# Interface edits in a minibinder against a Telluria DUF2384 protein

The site on this DUF2384 domain-containing protein, from the Telluria group, poses a mixed chemical problem. Its helices present leucine, valine, methionine and alanine among charged groups of both signs, so a binder must cover nonpolar surface while accommodating the charges beside it. All structures and binding effects described here are computed, not measured.

Target sequence: MREAPGVQLFDAVEAGVPTDVVKLIAKATGEPASVIMGLAGVSQTTFVRNEAANKPLPDVAGHRIMAYLRLLATLHRMLDESGDPEQMKSFDLEGWFAHWVHESLPELGDKTPADMLRNPEGQRAVEQVLERMRGGLAA

Starting 68-residue minibinder: SPTEEEIKEVEAFAGLVEKHEDDDMEIYKIIVKIFAKGYDDEQLKNFLKIAEERGKENLADVLKFLLA

Predicted starting complex, target first:
Amino acid sequence: MREAPGVQLFDAVEAGVPTDVVKLIAKATGEPASVIMGLAGVSQTTFVRNEAANKPLPDVAGHRIMAYLRLLATLHRMLDESGDPEQMKSFDLEGWFAHWVHESLPELGDKTPADMLRNPEGQRAVEQVLERMRGGLAA
Amino acid sequence: SPTEEEIKEVEAFAGLVEKHEDDDMEIYKIIVKIFAKGYDDEQLKNFLKIAEERGKENLADVLKFLLA
Repeated sequence: MREAPGVQLFDAVEAGVPTDVVKLIAKATGEPASVIMGLAGVSQTTFVRNEAANKPLPDVAGHRIMAYLRLLATLHRMLDESGDPEQMKSFDLEGWFAHWVHESLPELGDKTPADMLRNPEGQRAVEQVLERMRGGLAA
Repeated sequence: SPTEEEIKEVEAFAGLVEKHEDDDMEIYKIIVKIFAKGYDDEQLKNFLKIAEERGKENLADVLKFLLA
């Protein structure tokens, strides 16, 4: 029985975010994997089930993980542009960012950056906080 | 057809991925570094095409993740 490889290729383009990415972020940050699951909005039960079945994160959780990584990458770029390159080589940016996303910020109405990542409007608000922090460091 | 600059970029990233192909934490760090370059989706798709044409299967997997 012949499969439909052209159609299968198109249907297979829906690449999801692997469950292992959560564990890699946890290792990189020093946080428990359950904390990273909380950022993604995925329950431990769903995570373990998807991991065992070799399935990706649910779509919403995958998008939140990608949003987290995009913000981290933005922070990397900002520090590369503004920071002392020698000091930045030894700075634990991933650990700092992972901790920072759980701090209540007056700029966010005492919510955390992690709370704000649940939707695109919140992601933009966090980006703006990061940009103001860069400018405020000069003050 | 690919530019010299695109081929050079693909070969550099492929070299990093191949050097660390058994180390998922290093692959993760490479992914973050590529994200930090700020390439748009069309640039990443061009890199993916070049990686596939040149048999850089591990880099192609990384680029598919970035495009997810």

Each candidate carries edits to the binder and is compared with the template, the best design up to that point.

## Threonine at 36 and tryptophan at 68

Threonine in place of Ala36, with tryptophan in place of Ala68, is predicted to impair binding severely. In the template, binder Ala36 grazes target Ala73, His76 and Arg77, and the terminal Ala68 grazes target Arg70. The candidate has no reliable modelled placement. Added bulk may be responsible, but neither edit is tested alone.

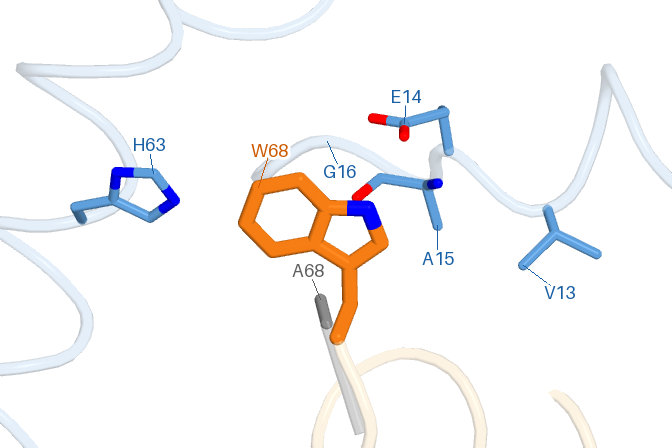
Tryptophan in place of Ala68, overlaid on the template's pose near target Val13, Glu14 and His63, with the old side chain gray, the new one orange and target residues blue. Each close-up shows one of several predicted models, with close polar atoms joined by dashes; only those that persist from model to model count as bonds in the text.

## Valine at 28 and leucine at 32

A large impairment is predicted for valine in place of Tyr28 together with leucine in place of Val32. On the binder's helix 2, Tyr28 lies against target Leu24, Ile25, Ala28 and Leu69 and hydrogen-bonds to Glu94, while Val32 meets target Leu72. The edited complex is too uncertain to interpret, although valine has neither tyrosine's reach nor its hydroxyl.

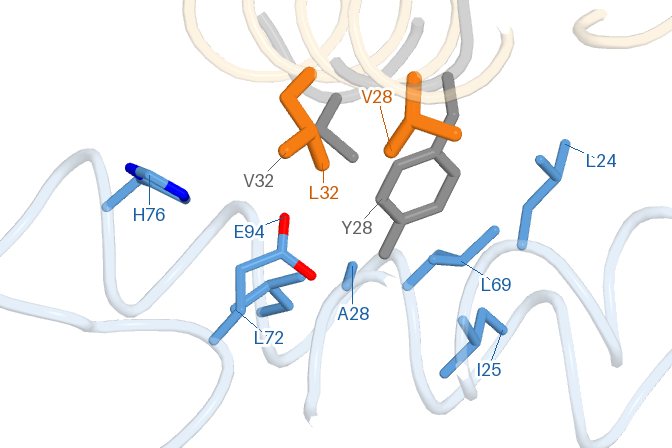
Valine in place of Tyr28 and leucine in place of Val32, overlaid on the template's pose near target Leu24, Leu72 and Glu94.

## Glutamate at 65

Glutamate in place of Phe65 is predicted to impair binding greatly. The original ring, on helix 4, rests on target Met66 and Leu69, and no dependable pose emerges without it. Burying a carboxylate against these nonpolar residues is probably costly.

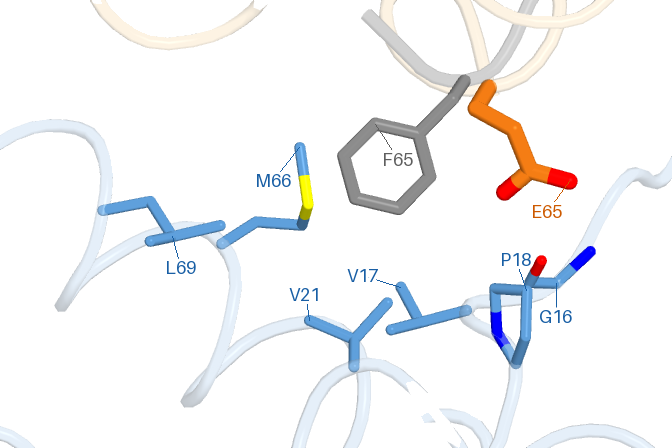
Glutamate in place of Phe65, overlaid on the template's pose near target Met66 and Leu69.

## Tyrosine at 65

With tyrosine in place of Phe65, predicted binding is severely impaired. Tyrosine retains a ring that could meet target Met66 and Leu69, yet the candidate cannot be placed with confidence. The only addition is a hydroxyl, suggesting that this patch tolerates little extra polarity or length.

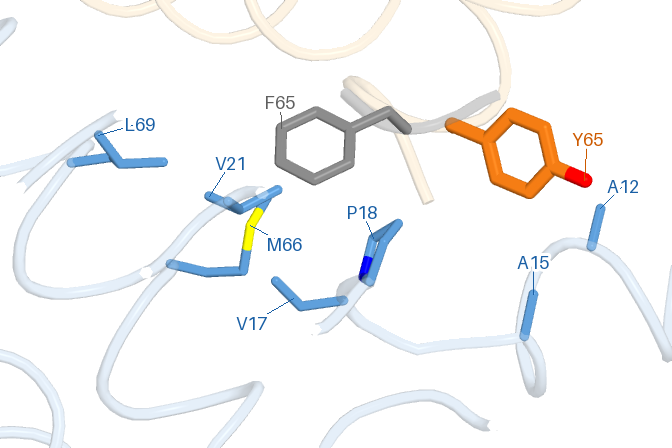
Tyrosine in place of Phe65, with target Val17, Pro18, Met66 and Leu69.

## Leucine at 28

Leucine in place of Tyr28 is predicted to impair binding sharply, and the bound arrangement becomes uncertain. Leucine is chemically compatible with target Leu24, Ile25 and Leu69, but its side chain cannot hydrogen-bond to Glu94. Hydrophobicity alone appears insufficient, though the edit does not separate loss of the ring from loss of the hydroxyl.

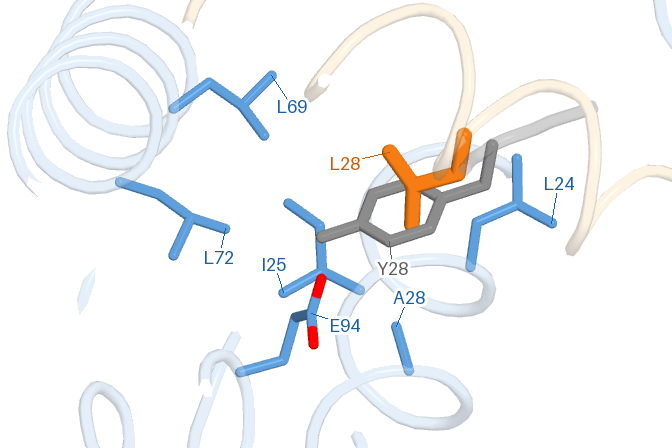
Leucine in place of Tyr28, with target Leu24, Ile25, Leu69 and Glu94.

## Aspartate at 35

Aspartate in place of Phe35 is predicted to impair binding greatly. This helix 2 ring covers target Met66, Leu69, Arg70 and Ala73, and the candidate finds no convincing fit. Although aspartate could pair with Arg70, a short, charged side chain probably leaves the nonpolar surface poorly covered.

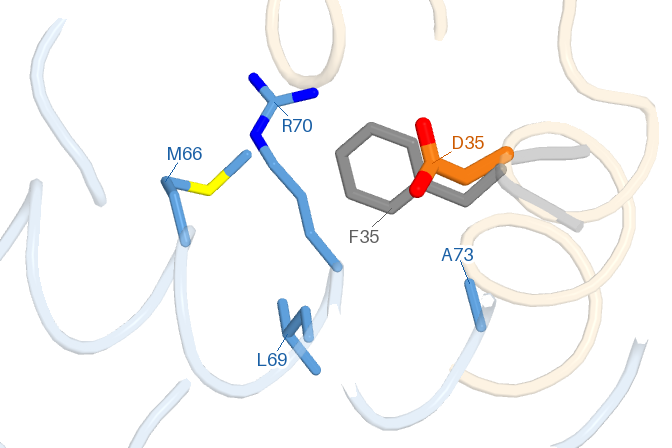
Aspartate in place of Phe35, overlaid on the template's pose near target Met66, Leu69 and Arg70.

## Lysine at 21

Lysine in place of Glu21 is predicted to improve binding. This loop position, previously without a persistent contact, now forms a backbone-to-backbone hydrogen bond with target Val7. Binder Asp24 also gains contact with target Gly6, and binder Ala36 with target Ala73. Because the new bond involves only main-chain atoms, the charge reversal probably acts indirectly, perhaps by changing how the loop settles. This candidate becomes the template.

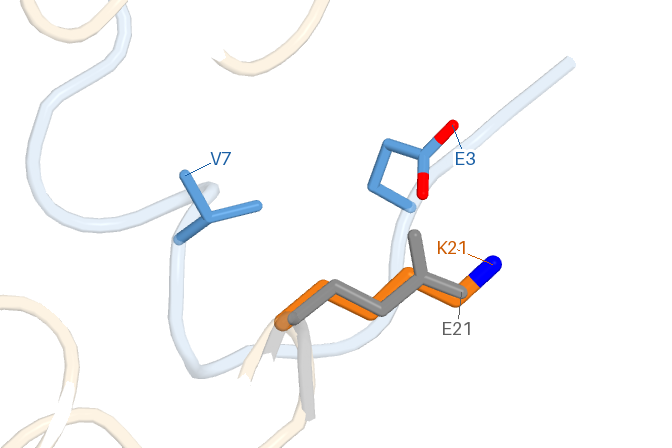
Lysine in place of Glu21, with the old binder overlaid on the new pose near target Glu3 and Val7.

## Threonine at 27 and glutamine at 28

Severely impaired binding is predicted for threonine in place of Ile27 with glutamine in place of Tyr28. Binder Ile27 normally touches target Val7 and Phe10, while Tyr28 covers the patch around target Leu24. No trustworthy pose results. Both edits put more polar groups against nonpolar surface, a plausible shared cause.

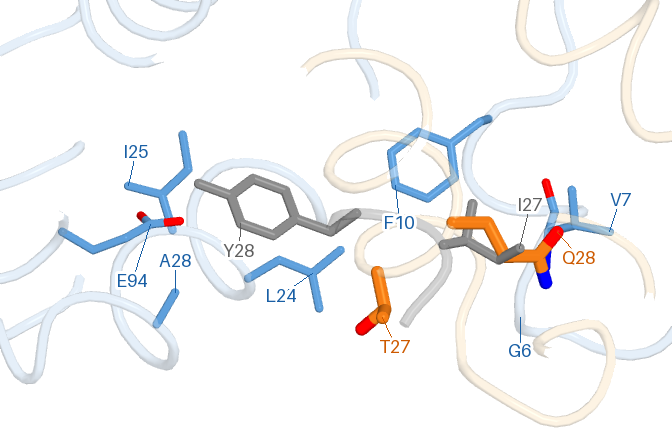
Threonine in place of Ile27 and glutamine in place of Tyr28, overlaid on the template's pose near target Phe10, Leu24 and Glu94.

## Arginine at 58

Arginine in place of Asn58 is predicted to impair binding. This helix 4 position exchanges contact with target Val7 for a salt bridge to target Asp11. Val7 also loses its hydrogen bond to binder Lys21 and its packing with binder Ile27. These losses apparently outweigh the new charge pair.

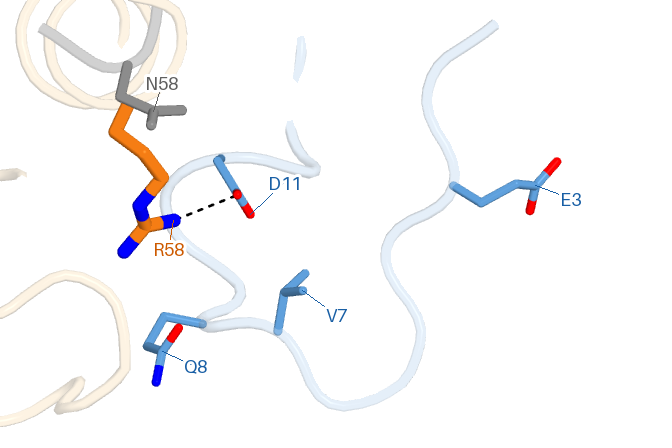
Arginine in place of Asn58, with target Val7 and Asp11.

## Valine at 28 and leucine at 31

Valine in place of Tyr28, combined with leucine in place of Ile31, is predicted to impair binding sharply. Binder Ile31 sits against target Phe10 in the template, but the candidate's contacts cannot be assigned reliably. Losing the tyrosine could suffice, given its other replacements, so the effect of Leu31 is unresolved.

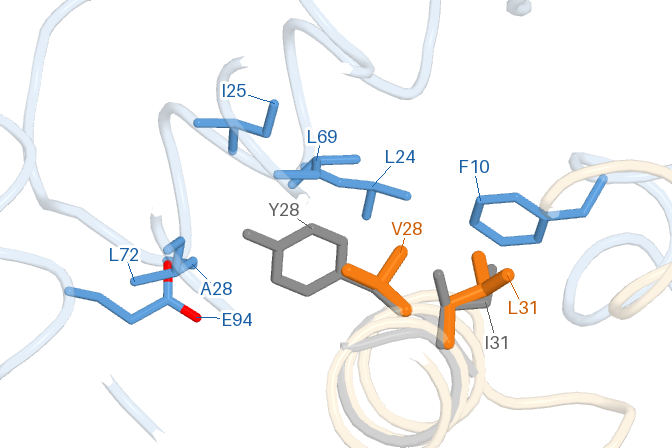
Valine in place of Tyr28 and leucine in place of Ile31, overlaid on the template's pose near target Phe10, Leu69 and Glu94.

## Leucine at 64 and isoleucine at 66

With leucine in place of Lys64 and isoleucine in place of Leu66, predicted binding is impaired. Binder Lys64 only brushes target Ala12, and binder Leu66 brushes target Met66 and Arg70. Neither replacement holds a contact, and binder Val32 loses target Leu72. These peripheral changes offer no clear explanation.

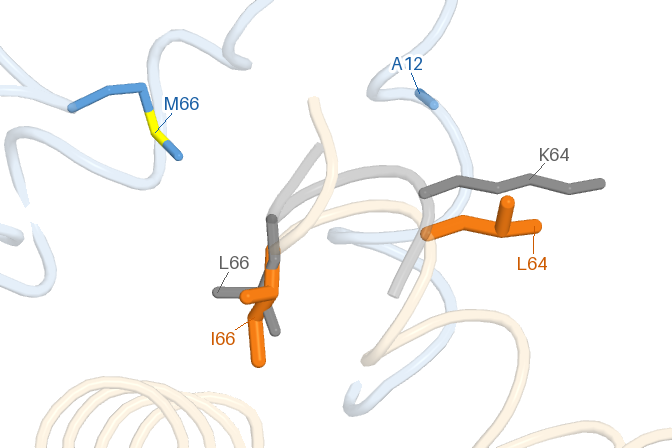
Leucine in place of Lys64 and isoleucine in place of Leu66, with target Ala12 and Met66.

## Leucine at 23 and 36

Leucine in place of both Asp23 and Ala36 is predicted to impair binding greatly. The loop residue Asp23 skims target Gly6, and Ala36 fits against target Ala73. The candidate's placement is uncertain. Crowding at 36 or an altered loop could contribute.

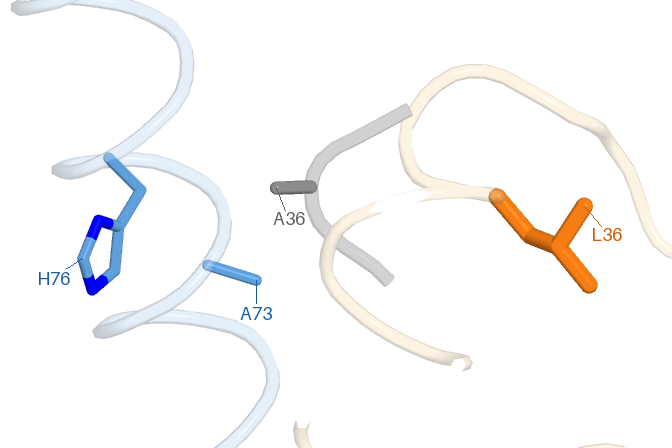
Leucine in place of Ala36, overlaid on the template's pose near target Ala73 and His76.

## Lysine at 61 and methionine at 66

Improved binding is predicted for lysine in place of Asp61 with methionine in place of Leu66. Binder Asp61 holds a negative charge near target Asp11, whereas lysine forms a salt bridge with it. Binder Met66 gains a backbone hydrogen bond to target Arg70, although binder Ile27 loses target Phe10. Relieving repulsion probably helps, but neither edit is isolated. Both join Lys21 in the template.

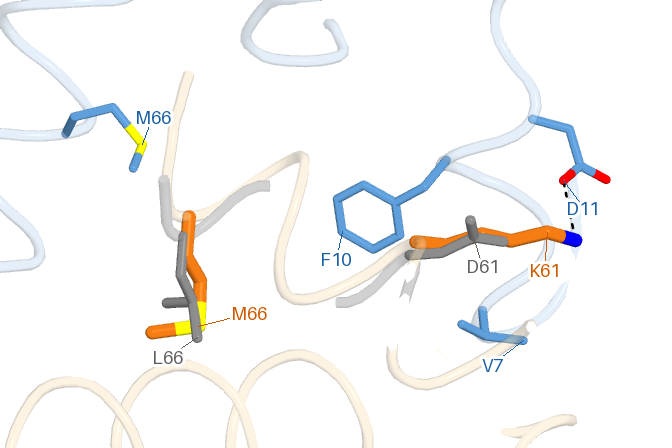
Lysine in place of Asp61 and methionine in place of Leu66, with target Asp11 and Met66.

## Tryptophan at 36 and aspartate at 66

Tryptophan in place of Ala36, with aspartate in place of Met66, is predicted to impair binding severely. Tryptophan reaches beyond target Ala73 to His76 and Glu94, while aspartate loses the hydrogen bond to target Arg70. Despite gains elsewhere, binder Tyr28, Val32 and Phe65 lose target Ala28, Leu72 and Pro18, respectively. The pair may shift the central side chains out of their preferred fit.

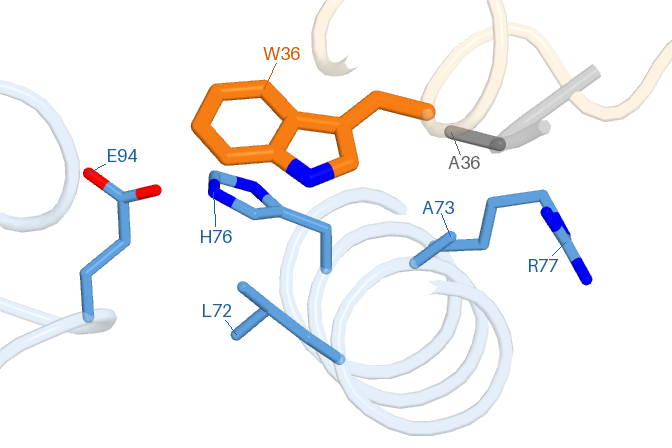
Tryptophan in place of Ala36, with target Ala73, His76 and Glu94.

## Proline at 24 and glutamate at 36

Proline in place of Asp24 and glutamate in place of Ala36 are together predicted to impair binding. Position 24 keeps target Gly6 but loses target Leu24. Position 36 trades target Ala73 for His76 and a backbone hydrogen bond to Arg77. Its carboxylate also approaches target Asp80, a repulsion that may offset the new contacts.

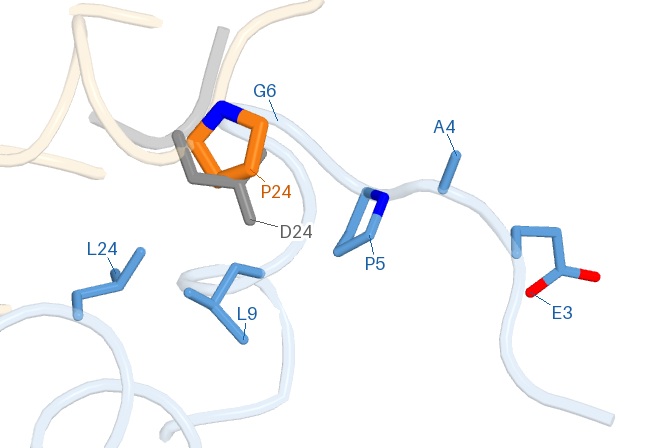
Proline in place of Asp24, with target Gly6, Leu9 and Leu24.

## Proline at 24 and isoleucine at 32

Proline in place of Asp24, paired with isoleucine in place of Val32, is predicted to improve binding. Proline keeps target Gly6 and Leu24 and adds Leu9. Isoleucine retains target His76 and exchanges Leu72 for Leu69 and Ala73. Binder Lys21 gains target Ala4 and a backbone hydrogen bond with Gly6, and binder Asp22 meets target Pro5, although the Lys61 salt bridge disappears. Fuller nonpolar packing and a better-seated loop may explain the result, but proline's two pairings fare differently, so it cannot take sole credit. Both edits are kept.

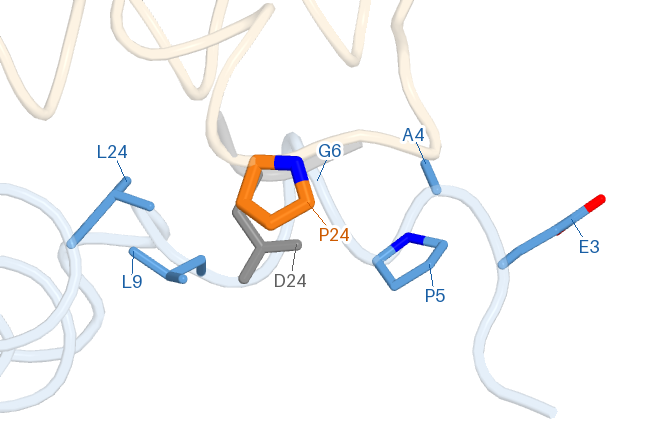
Proline in place of Asp24, with target Ala4, Pro5, Gly6, Leu9 and Leu24.

## The combined edits and the site's preferences

The best design carries Lys21, Pro24, Ile32, Lys61 and Met66. Its interface is confidently modelled, and its predicted binding is greatly improved over the start.

Final sequence: SPTEEEIKEVEAFAGLVEKHKDDPMEIYKIIIKIFAKGYDDEQLKNFLKIAEERGKENLAKVLKFMLA

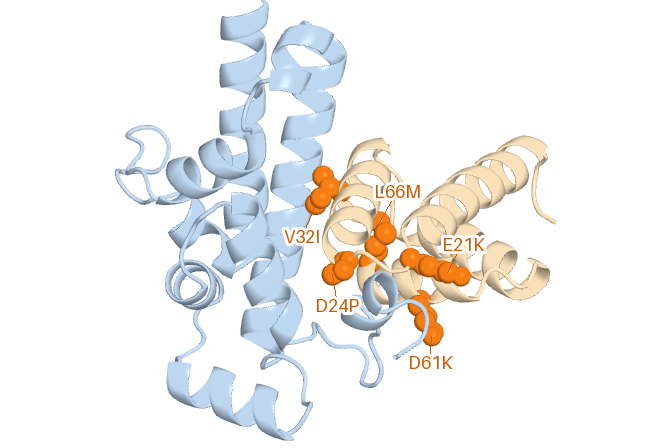
The final complex, with the target pale blue, the binder pale orange and side chains differing from the start as orange spheres.

The predictions favor an aromatic core. Binder Tyr28 covers target Leu24 and Leu69 while hydrogen-bonding to Glu94, and binder Phe35 and Phe65 cover the surface around target Met66. Nonpolar side chains at binder positions 24, 25, 27, 31 and 32 extend this packing, with a small alanine at 36. At the edges, the favored design has a Lys21 loop whose backbone pairs with target Gly6 and Val7, and binder Asn58 and Lys61 also touch Val7. Target Arg70 takes a salt bridge from binder Asp41 and a backbone hydrogen bond from binder Met66.

The predictions disfavor replacing the aromatics, even by tyrosine at 65. Larger residues at 36 and carboxylates near target Asp11 or Asp80 also look unfavorable, though that evidence comes from paired edits. A new salt bridge appears to be a poor trade when it disturbs the contacts around target Val7.